# Nanobody swaps against a TOBE domain-containing protein

Target, a TOBE domain-containing protein from Hydrogenimonas sp.: MNRIPATLTRIETFEGVSQLFFDADGTSLTMVGLELPKGAKVGATVTLGIKATHIIPARDIPEEMAISNALPVHIETIEKGHILSVVILRFDEIPLEAIVPADIFESLGLQENEKGYALFQASELSILEILP

Starting nanobody, numbered sequentially like the target: QVQLVESGGGVVQAGGSLRLSCAASGSFSSIAFMAWYRQAPGNVRRLVAAIGSDLSDKNYEDSVRGRFTISRDNAENTVSLQMNSLKPEDTAIYYCNVVYIPRGKFVYASSWGQGTQVTVSS

All structures and effects on binding here were computed, not measured.

## 1. G104->N + S110->R

In the binder's CDR3, G104 grazed target E63 and E64, while S110 hydrogen-bonded to the backbone of target S28. The predicted interaction suffered badly, and the parent was kept. The mutant had no reliable docking position. Arginine may have been too bulky for the serine's spot, but neither swap was isolated.

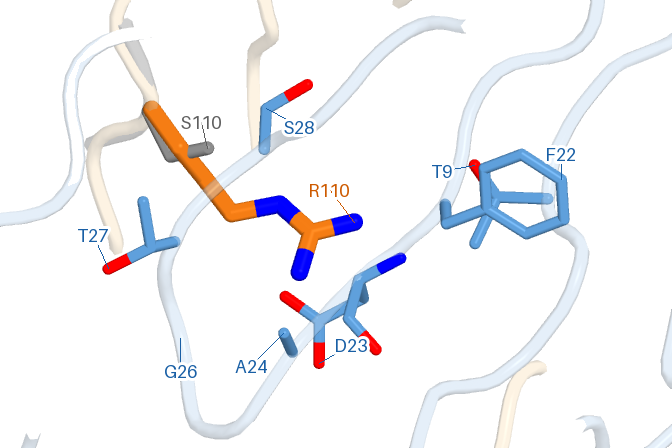
S110->R overlaid on the parent's pose near target G26, T27 and S28, with the old side chain gray, the new one orange and target residues blue. In every panel, a dashed line is a polar contact in that particular model; only those that persist from model to model count as bonds in the text.

## 2. S53->N + Y108->F

S53 in CDR2 had no consistent partner. Y108 in CDR3 lay against target F21 and T30 and hydrogen-bonded to Q19 and, backbone to backbone, S68. Predicted binding stayed about level, so the parent remained. N53 found no steady partner either. F108 kept everything but the Q19 bond, and binder S110 lost its bond to target S28. The ring probably mattered more than its hydroxyl.

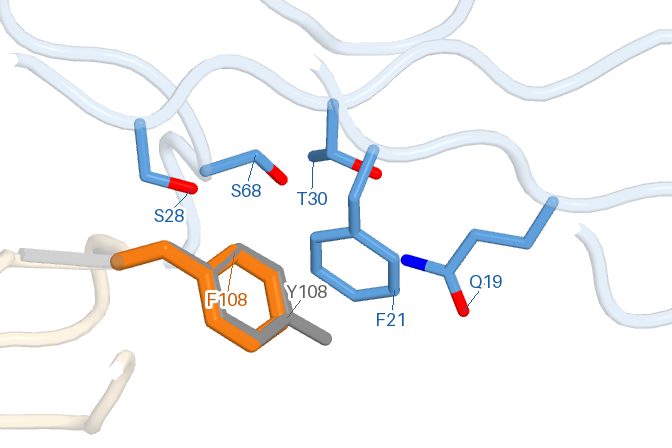
Y108->F beside target Q19, F21, T30 and S68.

## 3. I51->L + G52->I

Both CDR2 residues only brushed target R10. With these swaps, expected affinity was far lower, and both were dropped. No convincing complex emerged. Replacing glycine with a branched side chain could have crowded R10 or strained the loop, though L51 may have contributed.

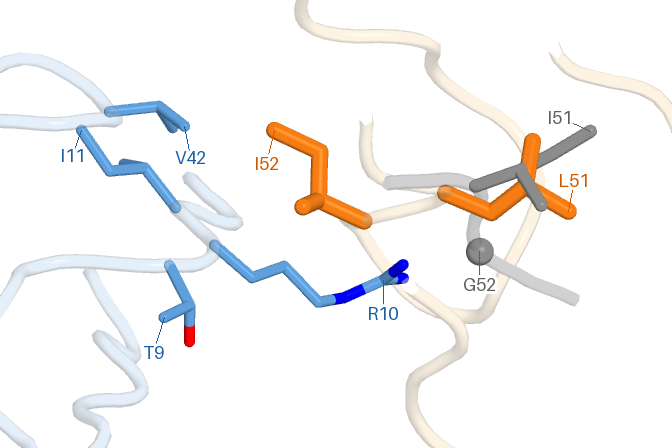
I51->L + G52->I overlaid on the parent's pose near target T9, R10 and I11.

## 4. S53->R + F106->G

S53 lacked a steady contact, while F106 in CDR3 rested on target E64 and M65 and made a backbone hydrogen bond with I67. The modelled interface became much stronger, making this the new parent.

R53 had no stable partner, but G106 made backbone bonds with target M65, I67 and S68. Binder G104 gained one with target E64, and binder D57 and N59 gained hydrogen bonds to target R10, although S110 lost its bond to target S28. Removing the ring plausibly let CDR3 settle against the target loop, pairing main chain with main chain. Still, a contribution from R53 could not be excluded.

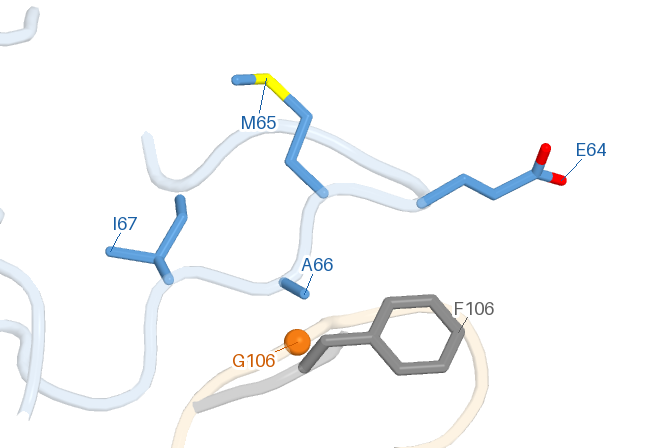
F106->G alongside target E64, M65, A66 and I67.

## 5. G106->H + Y108->R

G106 paired with the target backbone at M65, I67 and S68, and Y108 contacted target Q19, F21, T30 and S68. The mutant was predicted to fall far short of the parent and was discarded. It found no dependable binding mode. Histidine may have obstructed the close backbone approach, arginine may have filled the aromatic site poorly, or both.

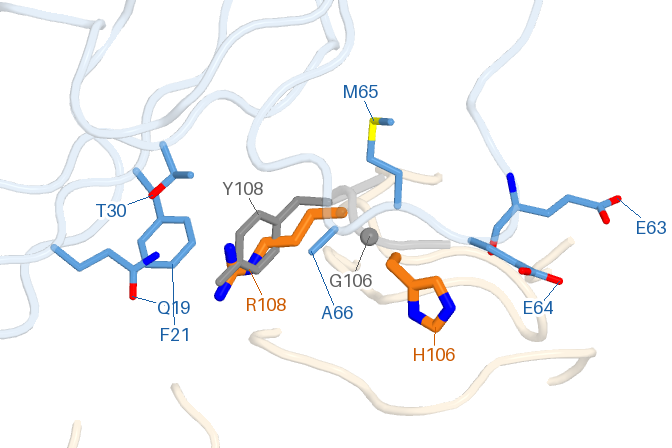
G106->H + Y108->R with target Q19, F21, T30 and E63 through A66.

## 6. R53->D + Y108->R

R53 had no regular partner, while Y108 bonded to target Q19 and S68 and packed against F21, T30 and S68. These swaps severely compromised predicted affinity, so the parent stood.

D53 just reached target R10. R108 kept F21 and the S68 backbone bond but gave up the rest. Binder D57 and N59 lost hydrogen bonds to target R10, and V107 slipped off target I67, while W112 picked up target D23. A flexible, charged chain likely replaced the flat ring badly, but the charge reversal at 53 could also have hurt.

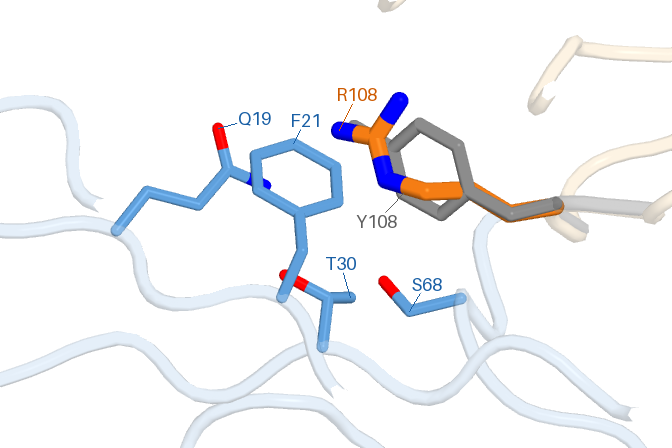
Y108->R beside target Q19, F21, T30 and S68.

## 7. G52->D

G52 made only glancing contact with target R10. The computed interaction suffered heavily, and the swap was rejected. D52 did pack against R10 and form a salt bridge, but it also sat near the like-charged target E12. Binder D57 lost its backbone bond to R10, and N59 its hydrogen bond there. The new ion pair apparently cost a better arrangement around that arginine.

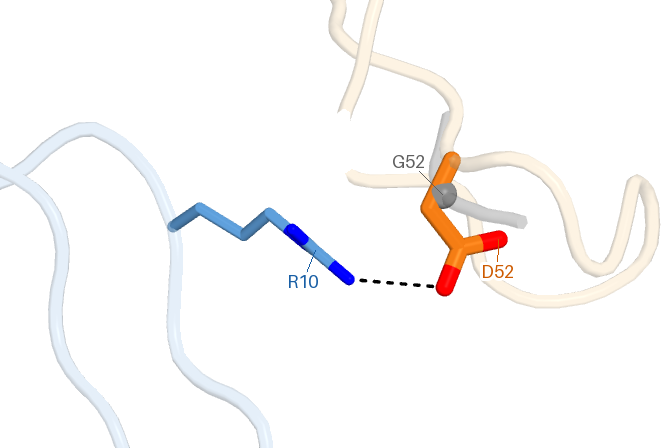
G52->D next to target R10.

## 8. I51->Q + V99->L

I51 skimmed target R10, and V99 in CDR3 sat against target F21 and S28. Predicted binding deteriorated sharply, leaving the parent in place. The mutant could not be placed with confidence. Position 51 usually faces the nanobody core, where glutamine would be unfavorable, and leucine may have overfilled the space beside F21.

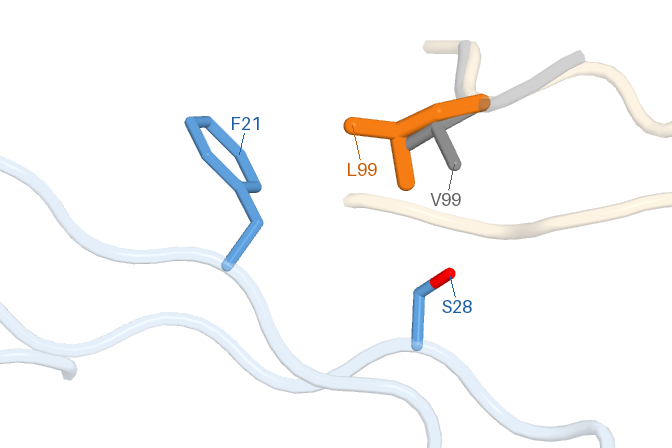
V99->L by target F21 and S28.

## 9. F33->T + V107->W

F33 in CDR1 leaned on target R10 and F21, while V107 in CDR3 nestled among target I61, I67, S68 and A70. Expected affinity came out much lower, and neither swap was kept. No trustworthy pose remained. Threonine would offer less packing surface and tryptophan might not fit the valine's niche, so either could have been responsible.

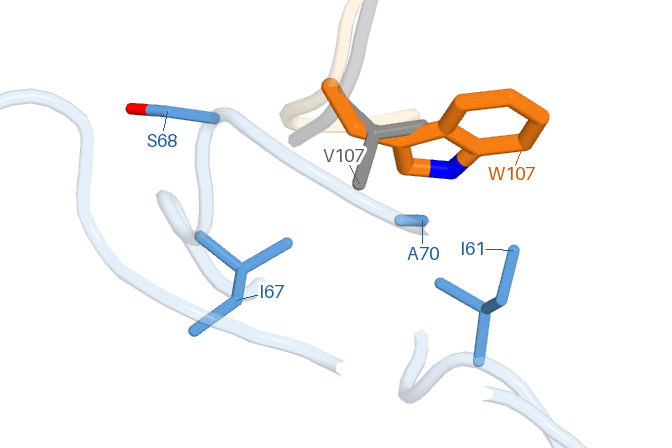
V107->W among target I61, I67, S68 and A70.

## 10. F33->V + A50->K

F33 contacted target R10 and F21, and A50 in CDR2 also lay against R10. The modelled interface became far weaker, so the parent carried on. Docking was again uncertain. Losing the ring may have left a gap, while lysine would bring bulk and positive charge up to an arginine.

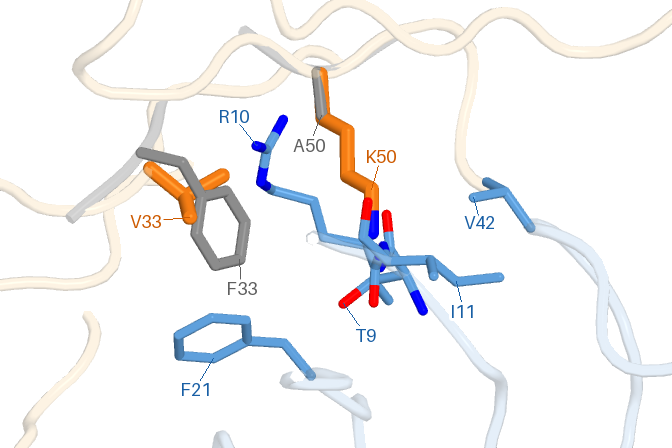
F33->V + A50->K overlaid on the parent's pose near target T9, R10 and F21.

## 11. A32->R

A32 in CDR1 lightly touched target F21. The mutant was predicted to outbind the parent and replaced it. R32 formed a salt bridge with target E12, hydrogen-bonded to Q19 and packed on F21. Arginine seemed well matched here: its hydrocarbon stem could lie on the ring while its charged tip reached polar partners beyond alanine's range.

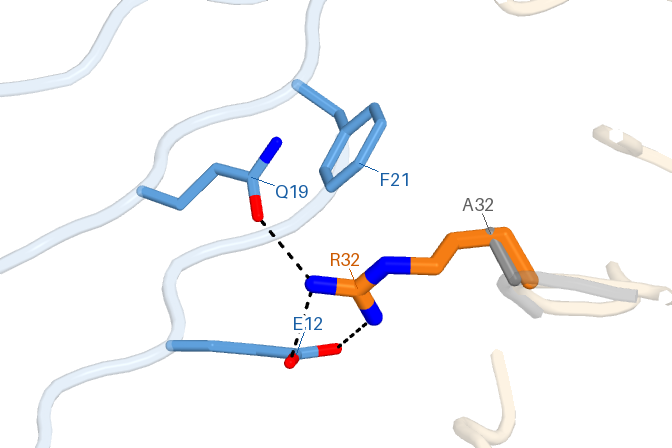
A32->R with target E12, Q19 and F21.

## 12. G104->H + A109->M

G104 had a backbone bond with target E64, and A109, also in CDR3, had no lasting contact. The swaps boosted predicted affinity, and both were carried forward.

H104 kept that bond and added another to E64, while M109 packed against target I61. Binder K105 lost its salt bridge to target E63 and its bond to the I61 backbone. The added polar and hydrophobic contacts presumably outweighed this, though their shares were unresolved. Position 104 evidently did not require glycine.

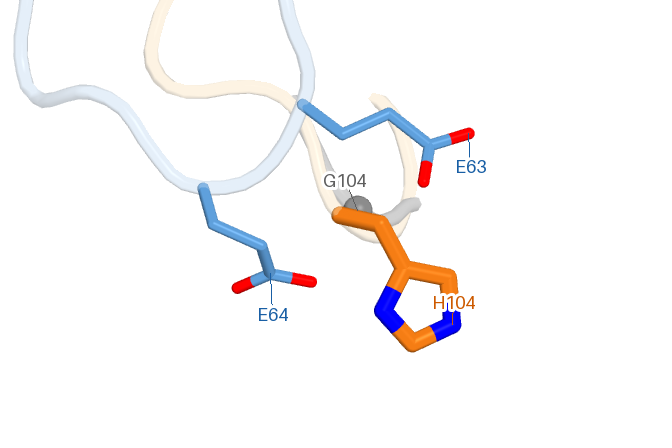
G104->H near target E63 and E64.

## 13. D57->S

D57 in CDR2 held target R10 through a salt bridge and a backbone hydrogen bond, but lay close to the negative target E12. The predicted interaction was essentially unaffected, and the parent was retained. S57 kept the backbone bond and replaced the salt bridge with a hydrogen bond. Relief from E12's repulsion may have offset the lost attraction.

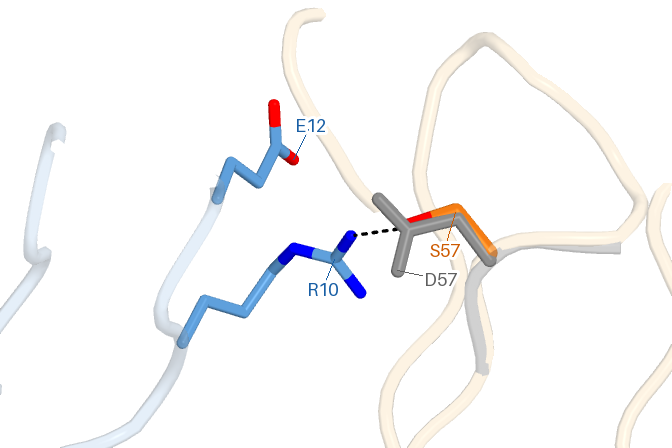
D57->S with target R10 and E12.

## 14. G52->W

G52 was still only grazing target R10. Predicted binding deteriorated, so glycine stayed. W52 packed on R10, but binder D57 and N59 lost the same bonds as with aspartate, and framework L47 left target T9. Since both acidic and aromatic replacements disrupted this network, the likely problem was having a side chain there at all.

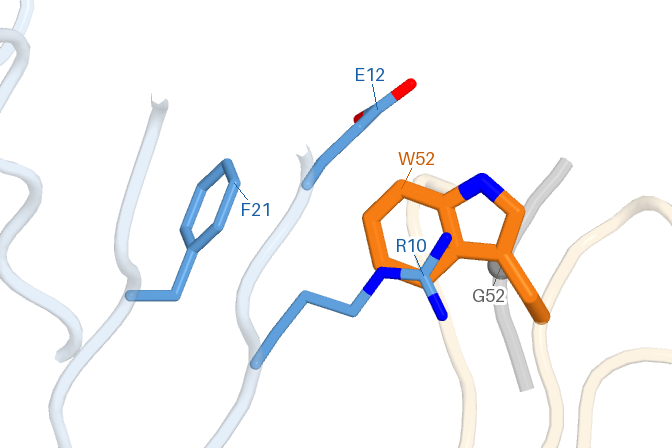
G52->W near target R10, E12 and F21.

## 15. Y108->F

Y108 hydrogen-bonded to target Q19 and the S68 backbone, and packed against F21, T30 and S68. Expected affinity was about unchanged, and tyrosine was kept. F108 preserved the packing and backbone bond but lost Q19, while binder S110 lost a bond to the target G26 backbone. Tested alone, the hydroxyl again looked dispensable.

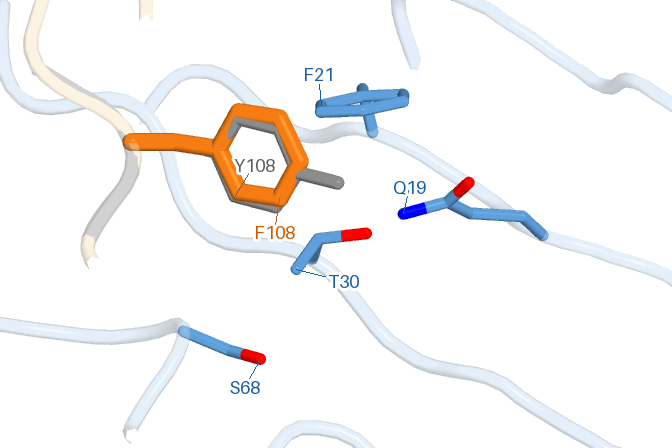
Y108->F against target Q19, F21, T30 and S68.

## What the predictions favor

The best design was mutant 12, carrying A32->R + S53->R + G104->H + F106->G + A109->M. It had a confidently modelled interface and was predicted to bind far better than the start.

Final sequence: QVQLVESGGGVVQAGGSLRLSCAASGSFSSIRFMAWYRQAPGNVRRLVAAIGRDLSDKNYEDSVRGRFTISRDNAENTVSLQMNSLKPEDTAIYYCNVVYIPRHKGVYMSSWGQGTQVTVSS

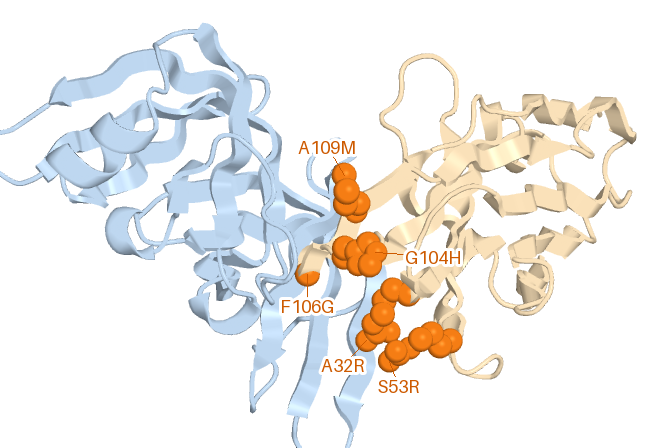
The final complex, with the target pale blue, the binder pale orange and side chains differing from the start as orange spheres.

Along the target's I61 to S68 loop, the predictions favored backbone pairing with glycine at binder 106, flanked by a hydrogen-bonding histidine at 104 and hydrophobic V107 and M109. Support for G106, H104 and M109 came only from paired swaps.

Around target F21, they favored an aromatic ring at binder 108, either tyrosine or phenylalanine, and arginine at 32 to reach target E12 and Q19. Binder F33 and V99 completed that patch.

At target R10, they favored leaving room with binder G52 and preserving hydrogen bonds from N59 and position 57, where aspartate and serine served about equally.

The clearest thing to avoid was a side chain at binder 52, even one offering a salt bridge. Arginine at 108 or 110, extra bulk at 50, 99, 106 or 107, replacing I51 and shrinking F33 also accompanied large predicted losses, though always alongside a second swap.